Side-chain swaps in a nanobody against riboflavin kinase

The target is riboflavin kinase from Aspergillus fumigatus.

Target sequence: MRPDGPRDPVAGPDSGPEPPYPVRLSGPVIKGFGRGSKELGIPTANIPAEGLEEYPDLQVGVYYGVVALDPAKFQYQEGQGSTSTSSTGGAEAAVLPAVLSIGYNPFYKNKTKSIEIHIMPPLSSPSPTADGAGEVKFHKLPDFYGTQLKLLILGYIRPEYDYVSLEALIEDIRVDCEVARKSLQRPAYACYIDGDEKECSDVVREQRRWLVTF

Starting nanobody, numbered sequentially along the chain: QVQLVESGGGLVQAGGSLRLSCAASGSNYIVIKAGWYRQAPGKERELVAAISIYSKTTYADSVKGRFTISRDNAKNTVYLQMNSLKPEDTAVYYCNFLFVDRKSWFFFVGDYWGKGTPVTVSS

Predicted structure:
């Protein structure tokens, strides 16, 4: 059951990710079970879940982090307000904020966890999921099946809940996006996205280097 | 376990009307799309009408203006109002529900089909 009351605006420590985070996952974007996401207008990407075997303590739930897609097969479109395509030696991947779920498919007798990733617009762009009176919209990207994706998981947002309605589920998904964005805007996290930060620590720079190298 | 219960079929004269209904039992899932399909003898099953959770409707060209699909989310029921019926509407009508589980970001999809309700339109 979903707890009553307001959600926390951020998740994880203000001082930055703590073990086991950051968690490194990568793989080709594969066709997942995403017909429901298409019908709901909430695009998601899947990657193979074998890398989770190295992190047996990661629980089922909702997480936030950052992603990069192989720039040889995917370029973030300029019409989306991205300016994070800075070069450090050629074609560098754009780094985008993400919300993801780790869990099991209830319609199949799966013994393996699945990973569903929702890629959000750059933090410098207006949030399509922000609070307001208007219709909620989720960020959309062109299909990129087969593109290599790299993911750094930086924190845990919440467990799975059993929702009483679609509206309740969609509202918590919107809030998950806002929690992820606000969490990533904190100084200790922002360096994972903005590779041009002058004062990023060497640890964060090493994680960024892994993230954008294909 | 989800069961779909169809009703409202039968024999009707050309120009008449029927209202089909299809109710889902089982509350562990959220219905995101519902539809009616039909199959005449010797033909393949074809879409008649569909309605999404956002109330967007789709109709086969052969039924536009005559058939109306609607849903009652509180009862997990979809309806097909069939007006100005023609002999070529004779078929077995099947409802189909597409749904997701009631959990996090995983939009895992199951679909279920009714057993069918026959509709015969006589000239």
């Amino acid at each position: 059951m979903r707890p009553d009351g307001p959600r926390d605006p951020v998740a994880g420590p203000d001082s930055g990710p703590e073990p086991p985070y950051p968690v490194r996952l990568s793989g080709p974007v594969i066709k997942g079970f995403g017909r429901g996401s298409k019908e709901l207008g909430i695009p998601t990407a899947n990657i193979p879940a074998e890398g989770l075997e190295e992190y047996p303590d990661l629980q089922v739930g909702v997480y936030y982090g950052v992603v990069a897609l192989d720039p040889a097969k995917f370029q973030y479109q300029e019409g989306q307000g991205s300016t994070s395509t800075s070069s450090t030696g050629g074609a560098e991947a754009a780094v985008l904020p993400a919300v993801l779920s780790i869990g099991y498919n209830p319609f199949y007798k799966n013994k393996t966890k699945s990973i569903e990733i929702h890629i959000m617009p750059p933090l410098s762009s207006p949030s399509p999921t922000a609070d307001g009176a208007g219709e909620v919209k989720f960020h959309k990207l062109p299909d990129f099946y087969g593109t290599q994706l790299k993911l750094l998981i930086l924190g845990y947002i919440r467990p799975e809940y059993d929702y009483v309605s679609l509206e309740a589920l969609i509202e918590d998904i919107r809030v998950d996006c806002e929690v992820a964005r606000k969490s990533l805007q904190r100084p200790a996290y922002a360096c994972y996205i903005d590779g041009d930060e002058k004062e990023c620590s060497d640890v964060v720079r090493e994680q960024r280097r892994w993230l954008v190298t294909f | 376990q989800v069961q779909l219960v169809e009703s409202g079929g039968g024999l009707v004269q050309a120009g008449g009307s029927l209202r089909l209904s299809c109710a889902a039992s089982g509350s562990n899932y959220i219905v995101i799309k519902a539809g009616w399909y039909r199959q005449a003898p010797g033909k393949e099953r074809e879409l008649v009408a569909a309605i999404s959770i956002y109330s967007k409707t789709t109709y086969a060209d052969s039924v536009k203006g005559r058939f109306t699909i609607s849903r009652d989310n509180a009862k997990n029921t979809v309806y097909l109002q069939m007006n100005s019926l023609k002999p070529e509407d004779t078929a077995v009508y099947y409802c189909n529900f597409l749904f997701v589980d009631r959990k996090s970001w995983f939009f895992f999809v199951g679909d279920y089909w009714g057993k069918g309700t026959p509709v015969t339109v006589s000239s």

All structures and binding outcomes are predictions from models of the complex, not measurements.

1. W105D and V109S, both in CDR3, leave computed binding level with the starting design, the first reference. W105 fills a largely hydrophobic pocket that includes target V62, V99 and I173, whereas the aspartate sits near the like charge of target E160. Binder F106 shifts onto target T44, V99 and L100, and S109 hydrogen-bonds to the target's G36 backbone, which may compensate. Neither swap is kept.

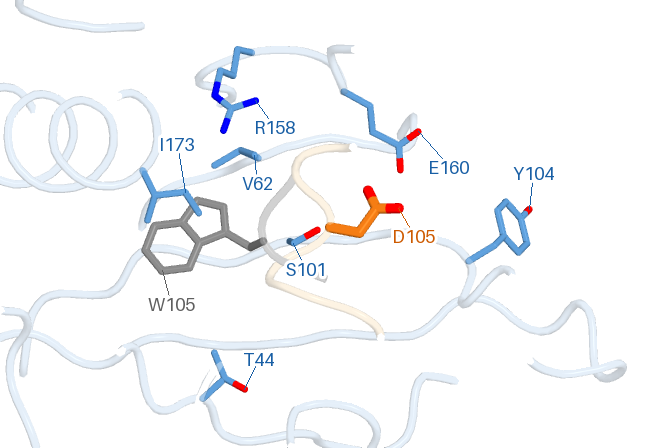
W105D near target V62, S101, E160 and I173, with the old side chain gray, the new one orange and target residues blue. In every panel, a dashed line is a polar contact in that particular model; the discussion ignores those that don't recur across predictions.

2. With F99R and R102D in CDR3, the mutant underperforms in silico and is dropped. In the reference, F99 rests against target F107, while R102 forms a salt bridge with target D162 and hydrogen-bonds to the Y163 backbone. The mutant cannot be placed reliably, so repulsion between D102 and target D162 is only a plausible cause.

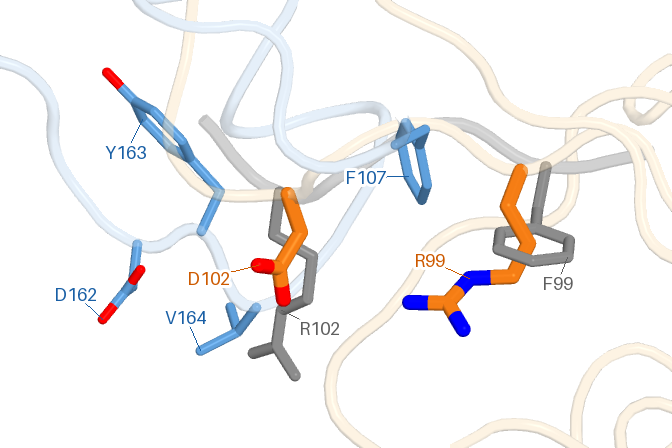
R102D and F99R with target F107, D162 and Y163.

3. I30V in CDR1, I53L in CDR2 and D101P in CDR3 make no appreciable difference to predicted binding. Both aliphatic replacements still touch target L166. The proline adds target F107 to the existing P106 contact, but binder F108 loses target Y104 and P106. The reference stands.

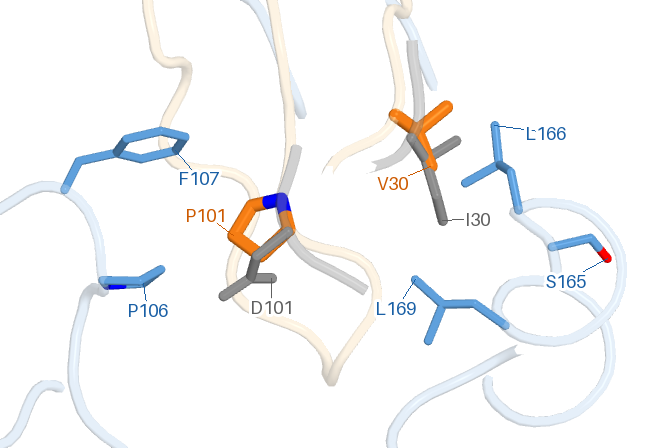
D101P and I30V with target P106, F107 and L166.

4. The modelled interaction gets weaker with Y54R, L98V and F107Y. The original binder residues lie against target L40, R35 and the hydrophobic patch around I42 and I173, respectively. The model settles on no dependable arrangement for the mutant, so contacts cannot explain the decline, and the swaps are discarded.

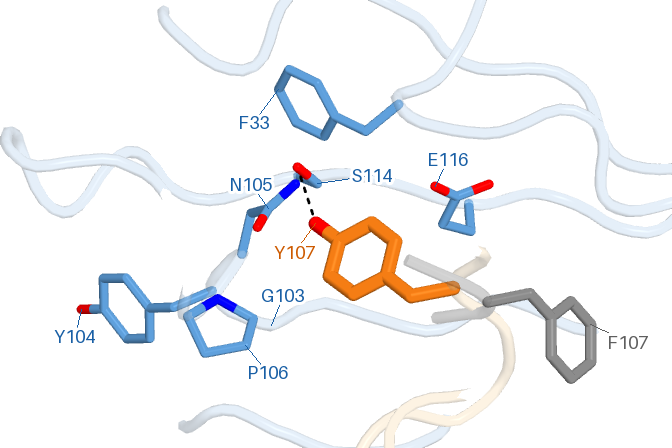
F107Y with target F33, Y104, P106 and E116.

5. F106L, F107L and F108R are predicted to bind about as tightly as the reference, which is retained. Both leucines reach less of the target than the rings they replace. R108 gives up target F33 and F107 but gains hydrogen bonds to S101 and S114 and salt bridges with E116 and E160. These polar gains may offset the lost packing.

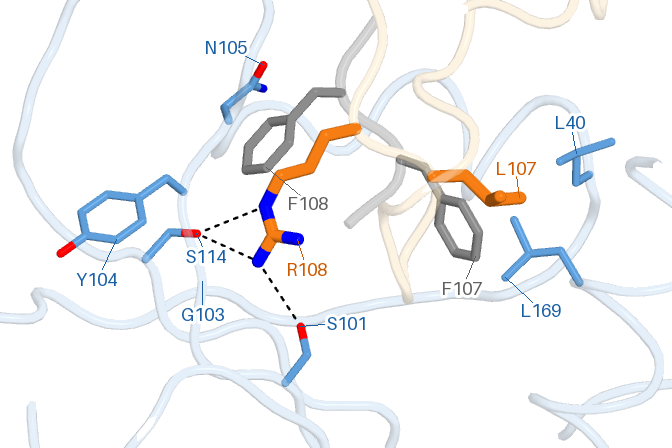
F108R and F107L with target L40, S101, Y104 and S114.

6. Computed binding goes up with I30L, V109S and G110A, and this mutant becomes the reference. L30 extends from target L166 to S165 and L169 at the start of a helix. S109 trades packing on target R35 for hydrogen bonds to the R35 and G36 backbone, and the methyl of A110 meets target F107, which glycine only grazes. Each change is plausibly useful, but none is tested alone.

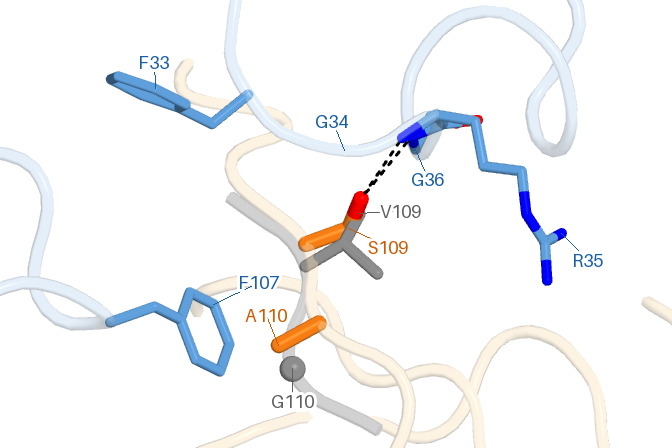
V109S and G110A with target R35, G36 and F107.

7. F107Y, S109Q and Y112M are predicted to destabilize the complex and are not kept. The tyrosine leaves the patch around target L40, I42 and I173 for E116, perhaps because its extra hydroxyl fits poorly there. Q109 holds the backbone bond to target G36 but not the one to R35. M112 makes no lasting contact, where Y112 brushes target F107.

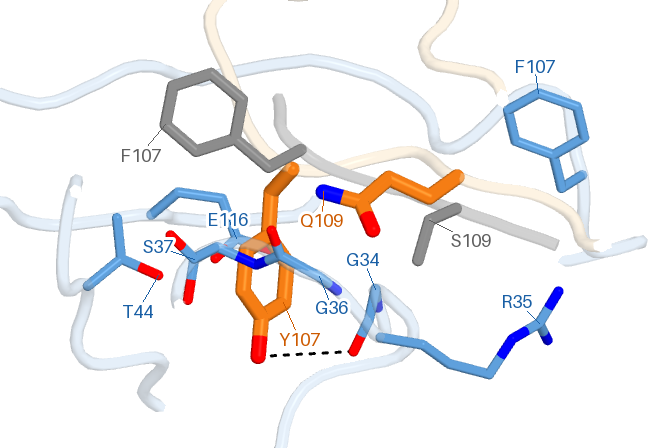
F107Y and S109Q with target R35, G36, T44 and E116.

8. A mutant carrying F99Y, F108M and S109Y also underperforms in silico, leaving the reference in place. Position 99 only skims target F107 with either ring. M108 picks up target F33 but loses Y104 and S114. Y109 lies against target F33 and R35 without serine's backbone hydrogen bonds, suggesting that this loop suits a small donor better than a bulky ring.

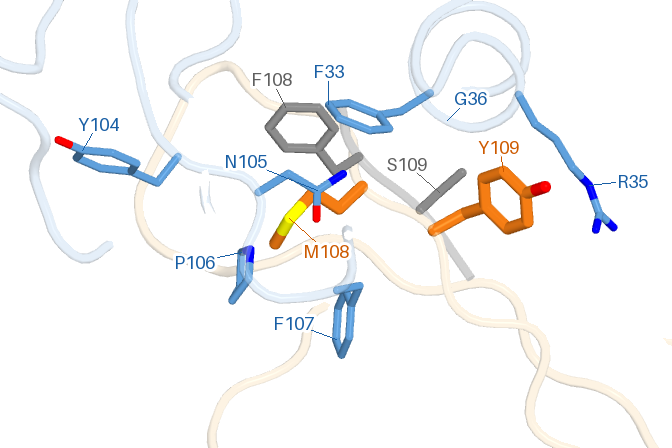
F108M and S109Y with target F33, R35, G36 and Y104.

9. With Y29L in CDR1 and Y54I in CDR2, the nanobody is predicted to bind more weakly, and both are dropped. L29 still meets target F107, and position 54 loses only a marginal contact with target I170. The clearer losses lie elsewhere: binder L30 and I32 slip off target L169 and L166, and R102 loses its salt bridge with target D162. The effect may therefore be indirect.

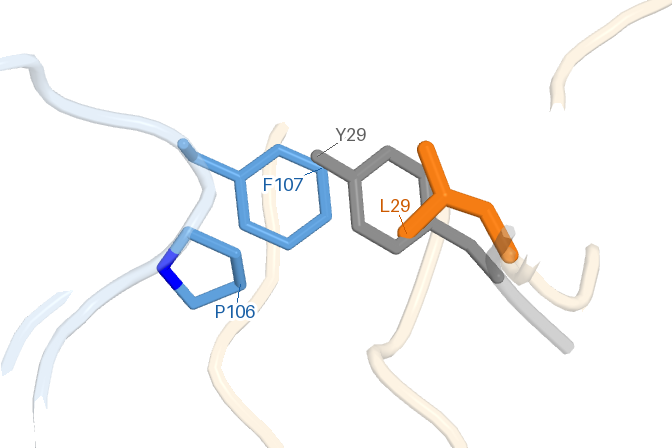
Y29L with target P106 and F107.

10. Computed binding goes down with L98P and S104N, so the reference holds. N104 gains a hydrogen bond to target E160, which serine hardly reaches, but P98 keeps only target E39 and loses R35. Binder W105, F107 and F108 each shed some packing as well, possibly because proline constrains the base of CDR3.

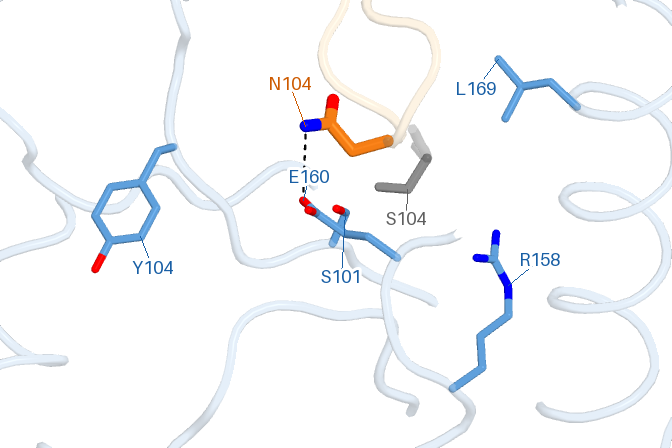
S104N with target R158, E160 and L169.

11. K33R, Y54E and F107S leave the modelled interaction essentially unchanged and are not carried forward. Arginine preserves the CDR1 salt bridge with target E39, and E54 has no persistent partner. S107 abandons the hydrophobic patch and hydrogen-bonds to target E116. That bond may compensate, but the contacts do not fully explain why losing so much packing is tolerated.

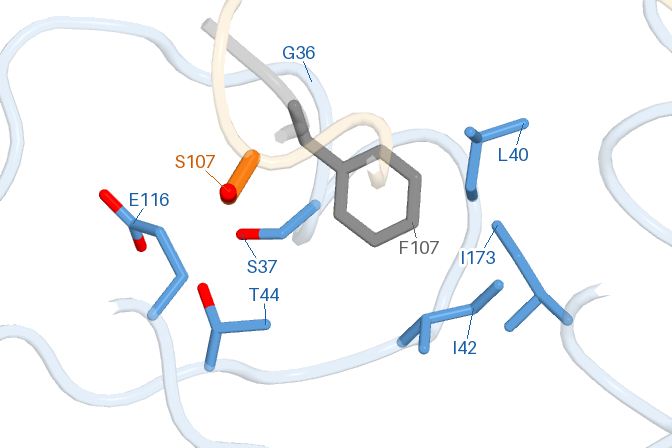
F107S with target L40, I42, E116 and I173.

12. K33L and F106I are predicted to destabilize the complex and are set aside. Leucine removes a positive charge near target R35, but also the salt bridge with E39, which both lysine and arginine can make. I106 keeps most of the ring's strand contacts, losing target I102, while binder L30 loses target S165 and L169. The missing salt bridge is one likely contributor.

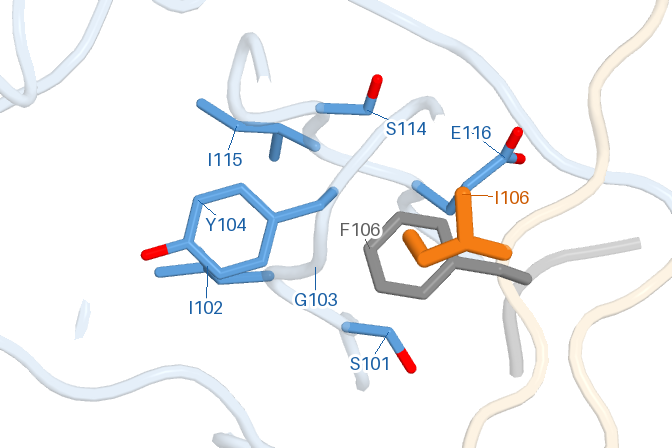
F106I with target S101, I102, S114 and E116.

13. Computed binding falls sharply with V100P, S104A and F106L, and none is kept. In the reference, V100 and S104 touch the target only lightly, while F106 lies across the strands bearing target S101 and E116. The mutant's position is too uncertain for contacts to be read. F106L is tolerated in mutant 5, which casts suspicion on the proline or on the combination.

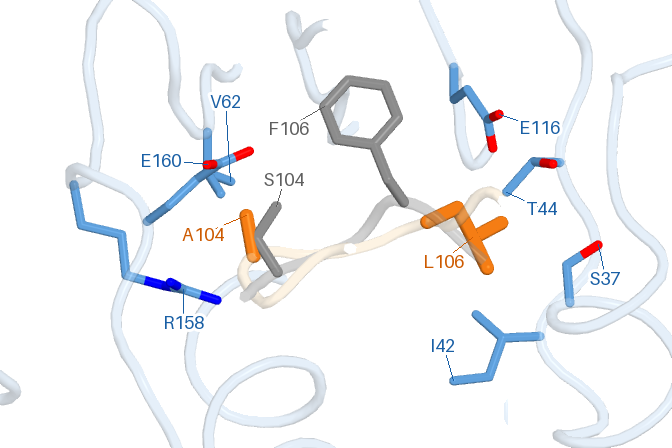
F106L and S104A with target T44, V62, E116 and E160.

14. The combination of F99V, S104A and W105D outperforms the reference in silico and replaces it. V99 sits against target F107 more fully than phenylalanine does, and A104 reaches target P106. D105 forgoes the tryptophan's pocket contacts and hydrogen-bonds to target S101, despite the nearby E160. Binder N96 also gains a hydrogen bond to target R35. W105D brings no net gain in mutant 1, so any benefit probably depends on the surrounding loop.

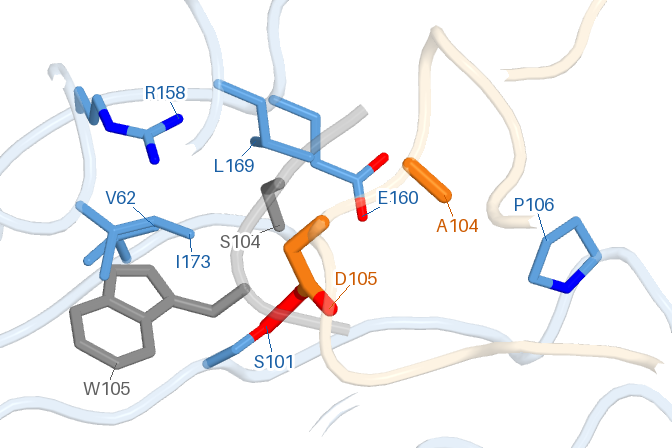
W105D and S104A with target V62, S101, P106 and E160.

15. With D101P and F108K, the modelled interaction gets stronger, giving a new reference. Proline keeps the aspartate's contacts with target P106 and F107 while removing a charge from that nonpolar surface. K108 still runs along target G103, Y104 and N105, and adds a hydrogen bond to S101 and a salt bridge with E116, neither of which phenylalanine can form. Both ideas appear in level mutants, D101P in mutant 3 and a cation at 108 in mutant 5, so context seems to matter.

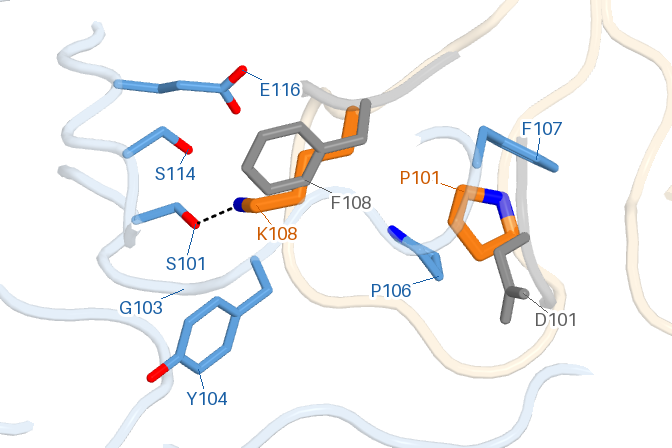
F108K and D101P with target S101, P106, F107 and E116.

16. The mutant with T58N and F107I is predicted to bind more tightly, and both swaps are kept. Position 58 in CDR2 makes no steady contact with either side chain. I107 retains target S37 and I173, exchanges I42 for G36, L40 and L169, and hydrogen-bonds to S37 through its backbone. The branched side chain may fit better between these helices, although an indirect effect of T58N cannot be excluded.

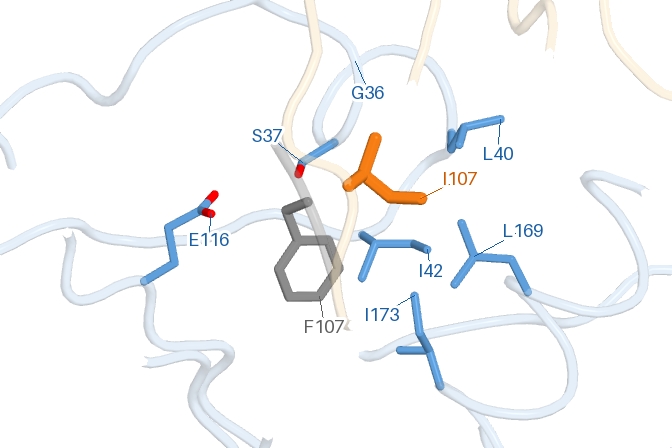
F107I with target G36, S37, L40, L169 and I173.

Mutant 16 is the best design overall. It combines the swaps of mutants 6, 14, 15 and 16, has a confidently modelled interface, and is predicted to bind far more tightly than the start.

Final sequence: QVQLVESGGGLVQAGGSLRLSCAASGSNYLVIKAGWYRQAPGKERELVAAISIYSKTNYADSVKGRFTISRDNAKNTVYLQMNSLKPEDTAVYYCNFLVVPRKADFIKSADYWGKGTPVTVSS

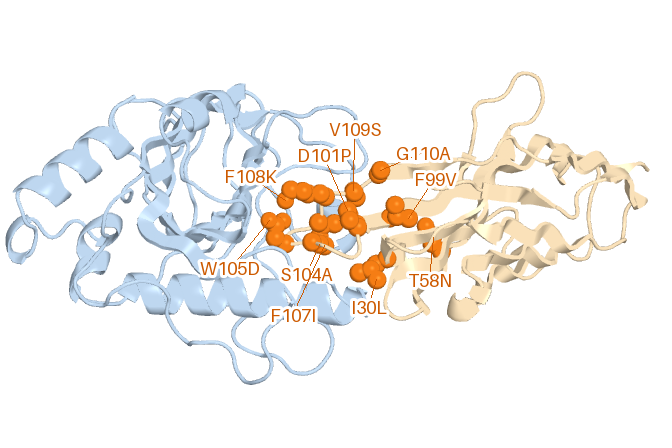
The whole final complex, with the target pale blue, the binder pale orange and side chains that differ from the start as orange spheres.

The predictions favor an interface carried mainly by CDR3, with nonpolar contacts bordered by matched charges. Binder F106 ends up covering much of the pocket first held by W105, including target V62, V99, H118 and I173, alongside a small A104 and a polar D105. Isoleucine suits binder position 107, between target L40, L169 and I173. Compact nonpolar residues at 99, 101 and 110 face target F107, while L30, I32 and I53 cover target L166.

On the polar side, the favored design has positive side chains at binder positions 33, 102 and 108, paired with target E39, D162 and E116. Serine at 109 bonds to the backbone of target R35 and G36, and binder N96 and D111 engage R35 as well.

The predictions argue against tyrosine at binder position 107, larger residues at 109, arginine or tyrosine at 99, proline at 98 or 100, and removing the positive charge at 33 or 102. Every mutant carries more than one swap, so these preferences are inferred from combinations.